Mutations in a minibinder against an archaeal DUF3368 protein

The target was a DUF3368 domain-containing protein from Archaea, and the sequence used may represent a single domain of it. The binder was a helical miniprotein of 87 residues. All structures and binding outcomes described here came from computer models of the two proteins together, and none was measured.

Target sequence: MKVVSNSSPLIFLSAVGMLDLLKAEFEEILVPEAVYDEVTSNELKGSNEVKHADWIKALPIKNIDVISFLPILDRGEESAIVLSIEQNADLILLDDLAGRRAAMMQGLNVMGTLGFLKVMHRKGRIKNFKEVLDSLQKHGFWMNADLYSRMLED

Starting binder sequence: MSSWFDVLAEELRRLAAEEGKSYEEIVEEQKEFLRRKLADPSLPEEEREFAEVYLRLLSAGEGESQSEIEALKAKFSKSFRRFVRRR

Modelled complex:
């Protein structure tokens, strides 16, 4: 299975201590170099965890010129979608609504941080799911009350 | 029914709001960028095809039928993938 990730899933999974679940589920995660540079900057909490994860592979996108045509998505999102197309990825990890919609329109399978955590919870890989969701919110992951409640439902 | 172009157009509207510009101003900036690209005779074929379709969609007005617009939106998605995979 070939999986590409944007910055947000890596940042938030690291923040809640769940980054290694990506390795357990997918074995390897591909990221564009722009995403890798963002998540490994010294300004981000978990940057060292990502730097030392040898299963997270930074790849250059081959067609840089495409990025200049699409100024409306952030560079990480655009790069992740382009890399996913170039690599024929089976799944792309994206949280932002615009990026997710763009990826779906390209025929990509999309999963967000919450979707991934829900799958891990259903597989019994998360001991206290409510604590993980609360930790996500504490780290700035926004969820409205309806979404939060639906996440806790089995 | 949403298309890749519809997603892009919604994001152009959001960008306009963030920058304090009208949608028409952002669209004109994009059209000018595309015109400069298309003026380059060395522009690769796949990139040229994508730029032409994108410019036509941004310029779509009362002259195109709804079915012509939908055909262009499909071509936008296809030409984008071809442009990405050119190498």
């Amino acid at each position: 299975m070939k999986v590409v990730s944007n910055s947000s899933p890596l940042i938030f999974l690291s923040a809640v201590g769940m980054l290694d679940l990506l390795k357990a589920e997918f074995e390897e995660i591909l990221v564009p170099e722009a995403v890798y540079d963002e998540v490994t900057s010294n300004e981000l909490k978990g940057s060292n965890e990502v730097k030392h994860a040898d299963w997270i592979k930074a790849l250059p996108i081959k067609n840089i010129d495409v990025i200049s045509f699409l100024p409306i998505l952030d560079r990480g999102e655009e790069s992740a979608i382009v890399l996913s197309i170039e690599q024929n990825a089976d799944l792309i990890l994206l949280d932002d609504l615009a990026g997710r919609r763009a990826a779906m329109m390209q025929g990509l399978n999309v999963m967000g941080t919450l979707g991934f955590l829900k799958v891990m919870h259903r597989k019994g890989r998360i001991k206290n799911f409510k604590e993980v969701l609360d930790s996500l919110q504490k780290h700035g992951f926004w969820m409205n009350a309806d979404l939060y409640s639906r996440m806790l439902e089995d | 029914m949403s298309s890749w172009f519809d997603v892009l157009a919604e994001e152009l509207r959001r960008l306009a709001a963030e920058e304090g510009k009208s949608y028409e101003e952002i669209v004109e900036e994009q059209k000018e960028f595309l015109r400069r690209k298309l003026a380059d005779p060395s522009l690769p074929e796949e990139e040229r095809e994508f730029a032409e379709v994108y410019l036509r969609l941004l310029s779509a007005g009362e002259g195109e039928s709804q079915s012509e617009i939908e055909a262009l939106k499909a071509k936008f998605s296809k030409s984008f993938r071809r442009f990405v995979r050119r190498r």

The site on the target was a largely nonpolar surface formed by helical residues, including Val66, Phe69, Ile85 and Ala102, and by a loop carrying Leu70, Pro71 and Ile72. Around it lay the target's polar Asn63, Asp65, Arg101 and Gln106. Each design was made from the best binder so far, termed the parent, and compared with it. All mutations were in the binder.

Design 1 carried Arg14Tyr in helix 1, where the arginine had only grazed target Ile72. The mutation was predicted to impair binding severely. No reliable complex was obtained, and the slight original contact did not explain why an aromatic ring was so poorly tolerated.

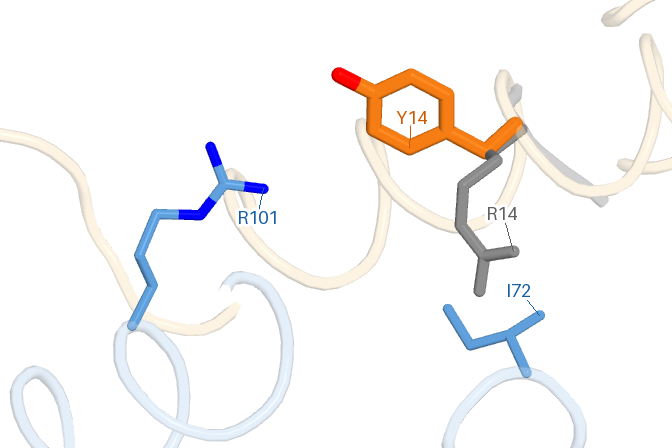
Arg14Tyr beside target Ile72 and Arg101, with the old side chain in gray, the new one in orange and target residues in blue. The close-ups each come from a single predicted structure, whose polar contacts are dashed; the description keeps to bonds found in a majority of the models.

Design 2 combined Leu8Phe/Glu47Asp/Phe80Glu. Leu8, in helix 1, had rested on target Leu70 and Ile72, and Glu47, in helix 3, had touched target Phe69 near Asp65. Phe80, in helix 4, had been surrounded by target Val66, Leu70, Ile85 and Gln106. The combination was a predicted loss, and its placement on the target was uncertain. Putting a charge into the nonpolar surroundings of position 80 was a plausible cause, although the mutations could not be judged separately.

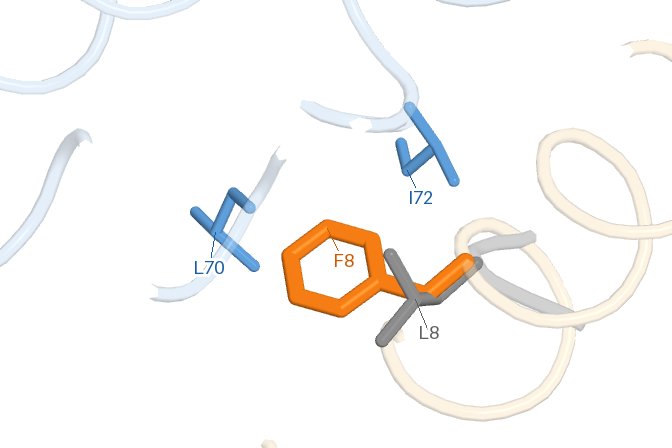
Leu8Phe near target Leu70 and Ile72, with the variant superimposed on the parent's pose.

Design 3 introduced Tyr54Arg in helix 3, replacing a ring that made only marginal contact with target Phe69. The modelled interaction became much weaker, and no dependable pose emerged. The tyrosine may have supported the binder's own packing or shielded the nonpolar edge of the site, roles poorly suited to a flexible, charged side chain.

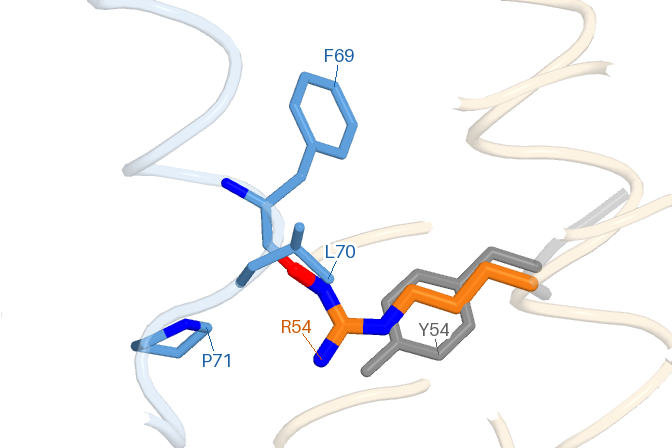
Tyr54Arg with target Phe69, Leu70 and Pro71.

In design 4, Trp4Phe changed a helix 1 residue that had lain against target Ala102 and Gln106. This design was far superior by the score and became the parent. Phe4 kept those contacts and also reached target Met105. Elsewhere, binder Ser77 formed a hydrogen bond to target Gln106, binder Val84 a backbone hydrogen bond to target Asn63, and binder Arg86 a salt bridge to target Asp65. The smaller ring probably fitted better against the target helix, allowing helix 4 to settle as well.

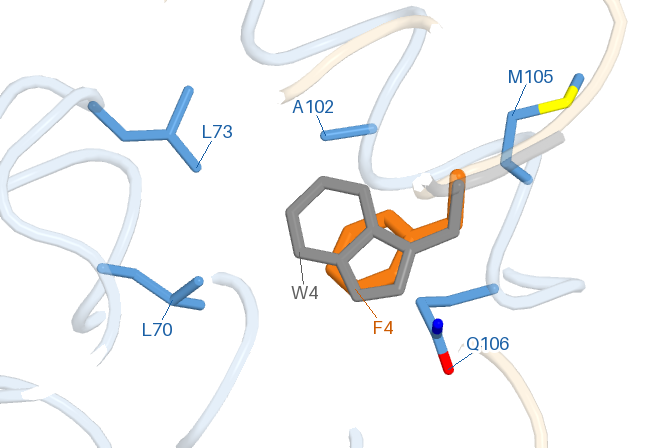
Trp4Phe among target Leu70, Leu73, Ala102, Met105 and Gln106.

Design 5 tested Phe80Arg alone, at the ring enclosed by target Val66, Leu70, Ile85 and Gln106. A large loss was predicted, and the binder could no longer be placed with confidence. Arginine would have traded close-fitting aromatic surface for a charge that was probably costly to bury there.

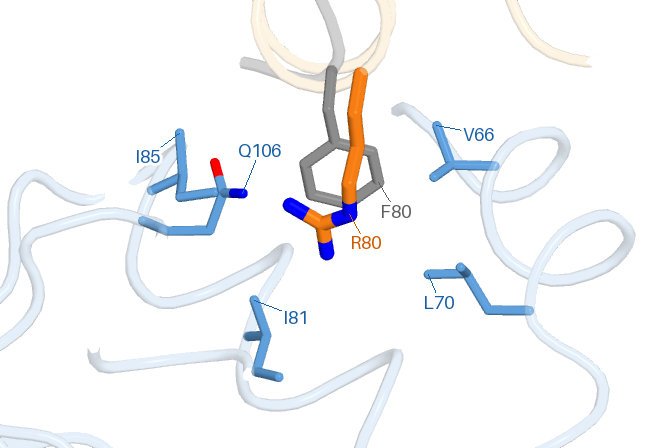
Phe80Arg among target Val66, Leu70, Ile81, Ile85 and Gln106.

Design 6 reversed a charge in helix 1 with Glu11Lys. The glutamate had lain against target Ile72 and Ala98. The mutation was predicted to be harmless but of no clear benefit, and it was not retained. Lys11 still touched Ile72 and formed salt bridges with target Glu77 and Glu78, while binder Glu18 paired with target Arg75. However, binder Phe4, Val7 and Val84 lost contact with target Met105, Arg101 and Val82, respectively. The new interactions may simply have offset the lost packing.

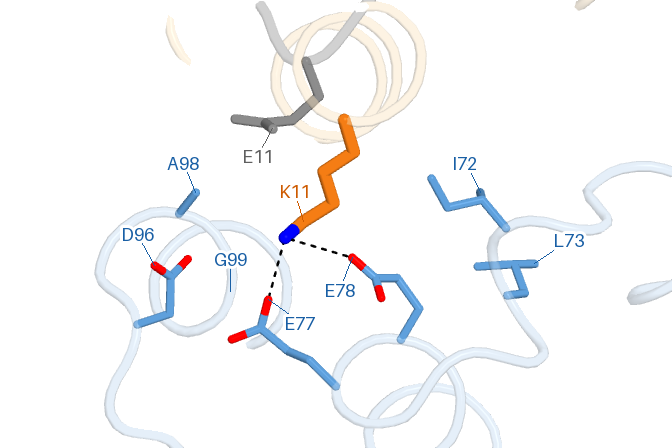
Glu11Lys with nearby target residues, including Ile72, Glu77, Glu78 and Ala98.

Design 7 carried Phe4Val, replacing the ring that met target Ala102, Met105 and Gln106. It was far inferior by the score and gave no trustworthy complex. Valine was probably too short to span this surface, and its branching close to the backbone is also less favorable in a helix.

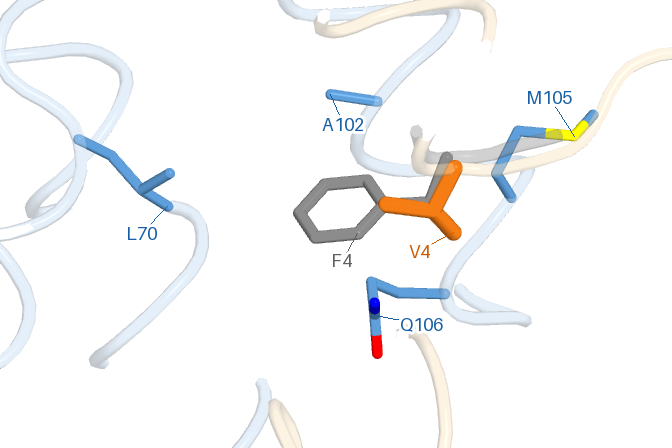
Phe4Val facing target Leu70, Ala102, Met105 and Gln106.

Design 8 placed Ser3Asp in the loop preceding helix 1, where the serine had just brushed target Met105. The change was predicted to be harmful. Asp3 made the same faint contact, so the interface offered no clear explanation, although the added charge gained no partner on the target.

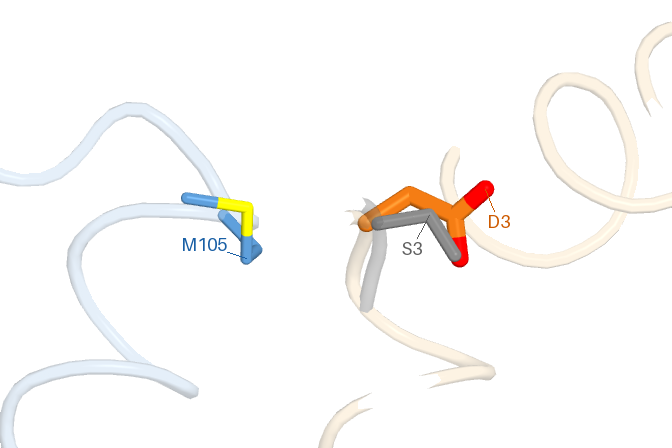
Ser3Asp beside target Met105.

In design 9, Glu47Ala shortened the side chain that had touched target Phe69 while lying close to target Asp65. It was predicted to improve binding and was carried forward. Ala47 had no persistent contact with the target, and the links from binder Val84 to target Asn63 and from binder Arg86 to target Asp65 disappeared. Relief of repulsion between the acidic side chains probably outweighed these losses. The aspartate included in design 2 would have preserved that like-charge pairing.

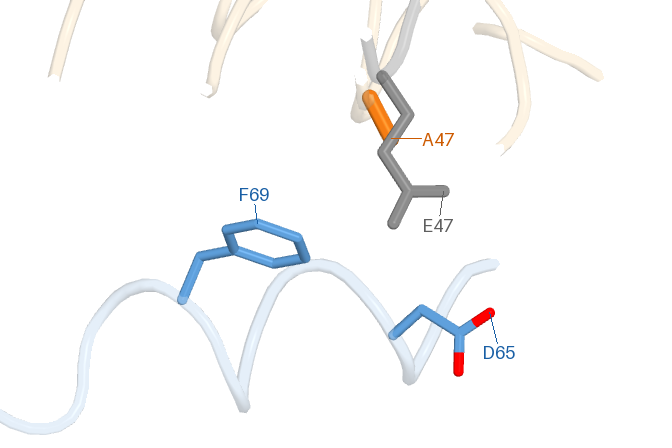
Glu47Ala near target Asp65 and Phe69.

Design 10 added Arg86Ser at the end of helix 4, where the arginine now only skimmed target Asn63. The modelled interaction grew stronger, making this the new parent. Ser86 was equally peripheral, and binder Arg85 lost its hydrogen bond to the backbone of target Ile85. The contacts therefore did not account for the result, though removing an unpaired charge from an arginine-rich tail may have helped.

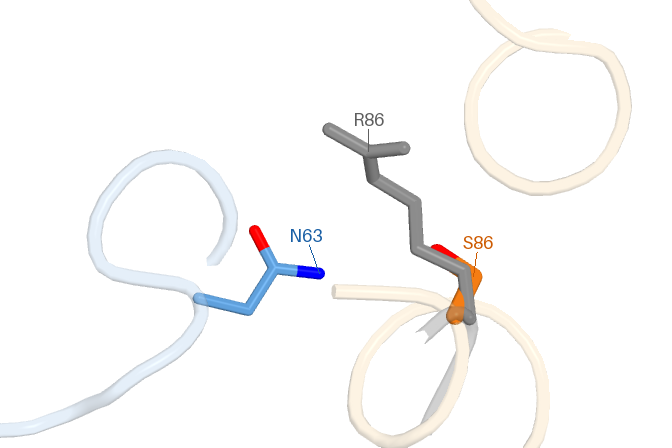
Arg86Ser next to target Asn63.

Design 11 introduced Glu11Leu. In this parent, the glutamate had packed against target Ile72, Leu73 and Ala98. The outcome was a predicted loss. Leu11 kept the same neighbors, binder Gln30 gained contact with target Pro71, and binder Arg85 recovered its hydrogen bond, so the contacts gave no evident reason. Because lysine had been tolerated, this position may suit a long side chain that packs through its stem and ends in a polar group.

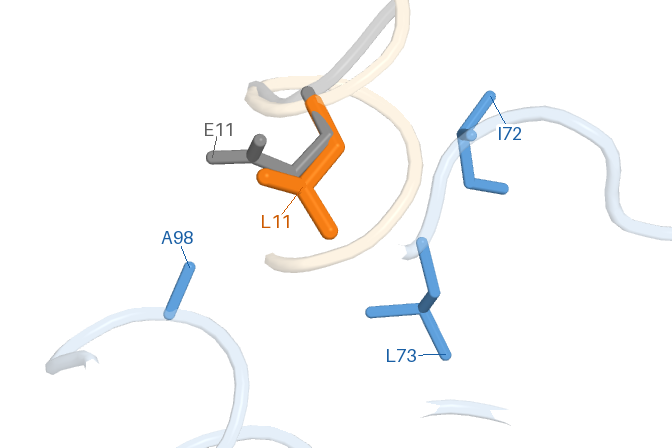
Glu11Leu against target Ile72, Leu73 and Ala98.

Design 12 carried Phe4Trp, returning the starting residue to the position that contacted target Ala102, Met105 and Gln106. It was predicted to impair binding greatly. Trp4 kept Ala102 but met target Leu70 and Leu73 in place of Met105 and Gln106, and binder Leu8 lost its contact with Leu73. The larger ring apparently needed a different seat and disturbed the neighboring packing, in keeping with design 4.

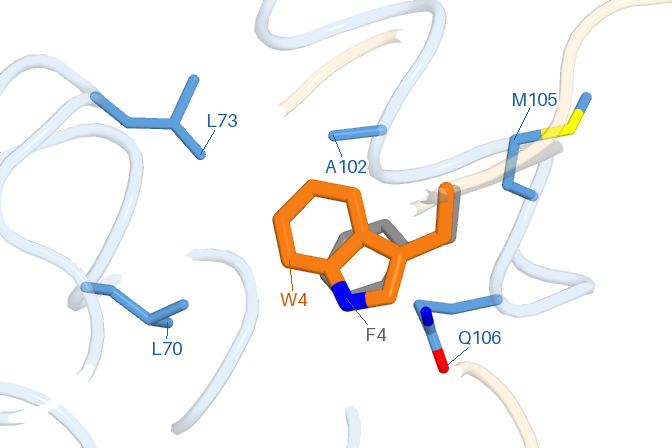
Phe4Trp among target Leu70, Leu73, Ala102, Met105 and Gln106.

Design 13 made the mutation Gln30Met in helix 2. The glutamine had formed a hydrogen bond to the backbone of target Phe69. This variant was inferior by the score. Met30 lay against target Pro71 instead, and binder Phe4 lost contact with target Met105. Methionine cannot donate a side-chain hydrogen bond, and the nonpolar contact seemed an inadequate replacement.

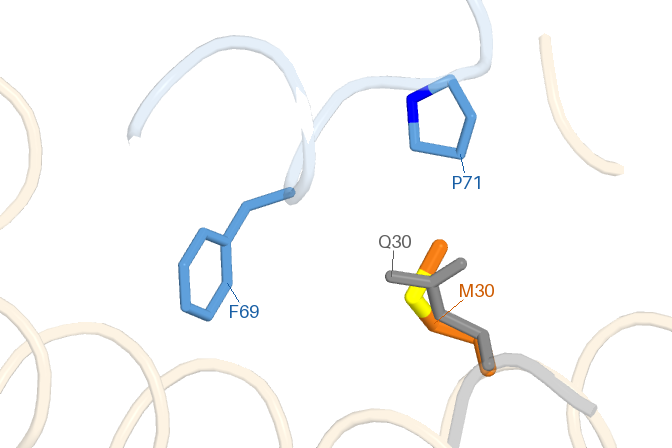
Gln30Met beside target Phe69 and Pro71.

In design 14, Tyr54Leu replaced the ring lying at the fringe of target Phe69 and Ile72. The predicted loss was large. Leu54 made no lasting target contact, and although binder Ala51 reached Phe69, the contacts of helix 1 shifted. Binder Phe4 left target Met105, while binder Val7 and Glu10 both left target Arg101. Binder Glu18 paired with target Arg75, but binder Glu11 came near the like-charged target Glu78. Together with design 3, this suggested that the tyrosine helped position the binder's helices in a way neither arginine nor leucine could.

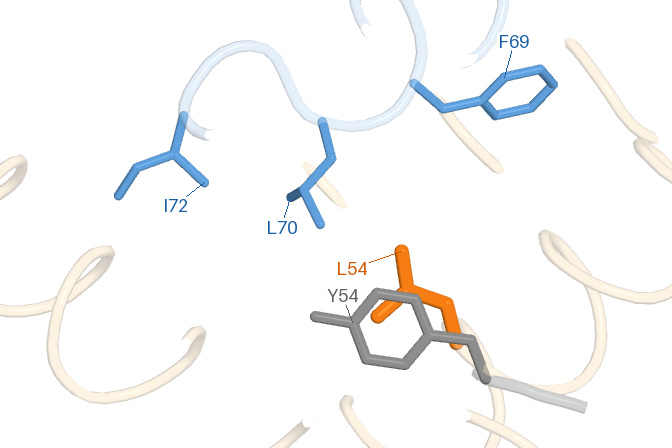
Tyr54Leu near target Phe69, Leu70 and Ile72.

Design 15 tested Phe4Leu, again at the ring bearing on target Ala102, Met105 and Gln106. The modelled interaction weakened, though less sharply than with valine or tryptophan. Leu4 retained Ala102 and Gln106 but missed Met105, and binder Arg81 lost a hydrogen bond to Gln106. Leucine seemed to fill only part of a space for which phenylalanine had the best size and shape.

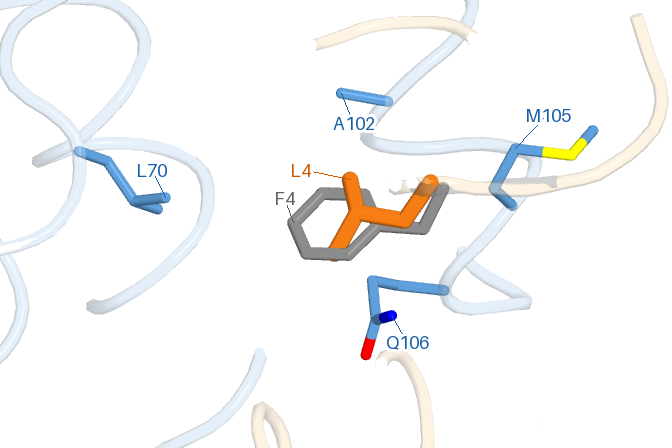
Phe4Leu facing target Leu70, Ala102, Met105 and Gln106.

Design 16 combined Leu8Gln/Arg14Lys/Phe80Leu. On the target, Leu8 had contacted Ile72 and Leu73, Arg14 had grazed Ile72, and Phe80 had sat among Val66, Leu70, Ile85 and Gln106. The set was predicted to be very harmful. Gln8 touched target Leu70 instead, Lys14 had no stable contact, and Leu80 scarcely reached Val66 and Gln106. Poorer nonpolar packing from both helix 1 and helix 4 was the likely cause, but no single mutation could be held responsible.

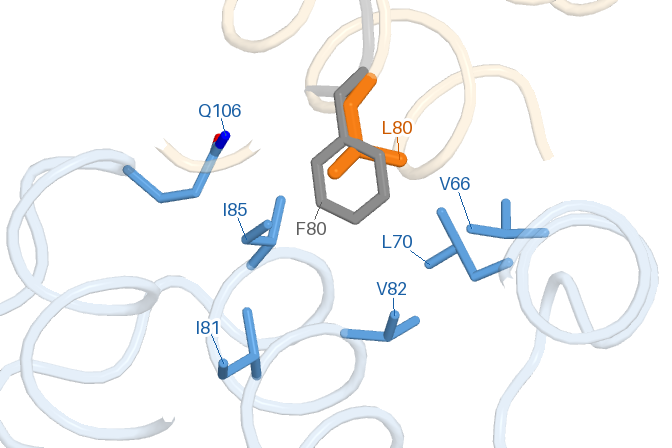
Phe80Leu among target Val66, Leu70, Ile81, Val82, Ile85 and Gln106.

Design 17 placed Ser2Phe near the amino terminus, where the serine had made only a glancing contact with target Met105. Predicted binding was essentially unchanged, and the parent was kept. Phe2 rested on target Arg101, but a contact from an exposed and probably mobile terminus appeared to add little.

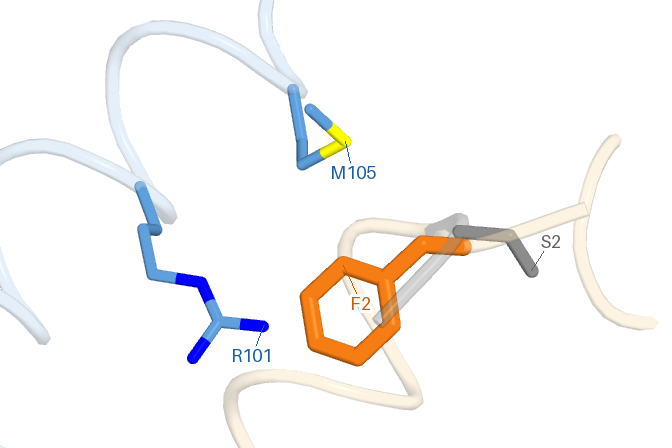
Ser2Phe beside target Arg101 and Met105.

Design 18 combined Gln30Arg/Glu45Pro/Phe80Tyr. Gln30 had bonded to the backbone of target Phe69, Glu45 in helix 3 had made no regular target contact, and Phe80 had packed among target Val66, Leu70, Ile85 and Gln106. The result was a predicted gain, and all three mutations were kept. Arg30 preserved the backbone hydrogen bond and also lay against target Pro71. Tyr80 retained the ring's contacts and added a hydrogen bond to target Glu78, while Pro45 stayed clear of the target. Binder Phe4, Phe50 and Tyr54 gained contact with target Leu70, whereas binder Glu11 left target Ile72 and binder Leu34 left target Phe69. Extending existing interactions at positions 30 and 80 may have helped, but the individual contributions, including that of the proline, were not resolved.

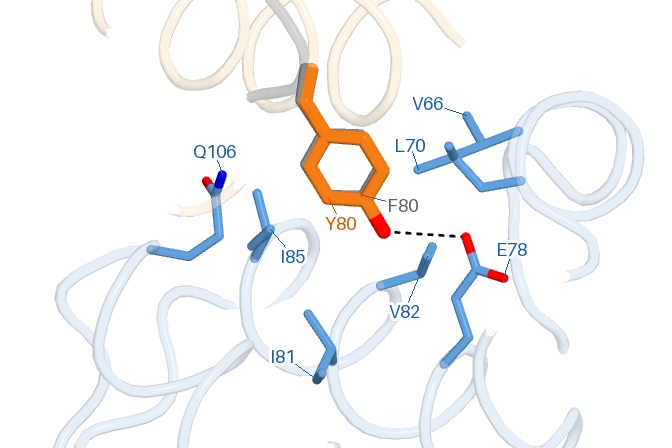
Phe80Tyr with surrounding target residues, including Val66, Leu70, Glu78, Ile85 and Gln106.

Design 18 was the best overall. It differed from the starting binder by Trp4Phe/Gln30Arg/Glu45Pro/Glu47Ala/Phe80Tyr/Arg86Ser, was predicted to bind far better, and had a confidently modelled interface.

Final binder sequence: MSSFFDVLAEELRRLAAEEGKSYEEIVEERKEFLRRKLADPSLPPEAREFAEVYLRLLSAGEGESQSEIEALKAKFSKSYRRFVRSR

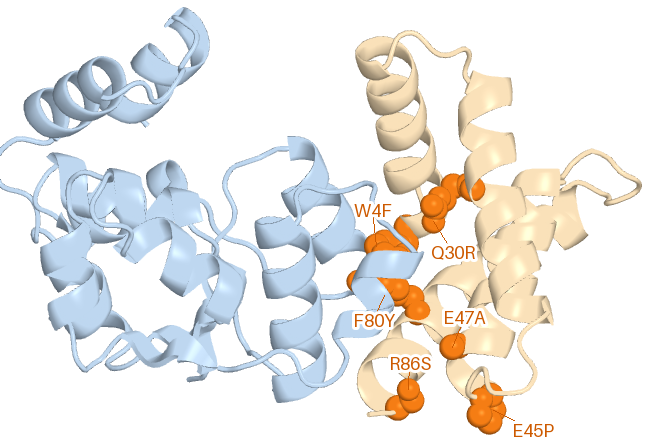
The final complex, with the target in pale blue, the binder in pale orange and side chains that differ from the start as orange spheres.

Overall, the predictions favored a binder that covered the target's nonpolar surface with closely fitted aromatic rings. Binder position 4 was best served by phenylalanine against target Leu70, Ala102, Met105 and Gln106. Position 80 suited phenylalanine or tyrosine among target Val66, Leu70 and Ile85, with tyrosine also reaching target Glu78. Tyr54 and Arg14 were worth keeping despite their sparse contacts. In the final model, binder Leu8, Leu12 and Leu15 covered target Ile72, binder Phe33, Phe50 and Phe83 met target Phe69, and binder Val84 lay on target Val66, Val82 and Ile85, although none of these was varied alone.

At the margins, the predictions favored a long hydrogen-bond donor at binder position 30 for the backbone of target Phe69, a small neutral residue at 47 near target Asp65, glutamate or lysine at 11, and serine over arginine at 86. They argued against tryptophan or smaller aliphatic residues at 4, a charge at 80, aspartate at 3, and nonpolar replacements at 11 and 30. Extra salt bridges or peripheral contacts did not by themselves ensure a predicted gain, particularly when established packing was lost in exchange.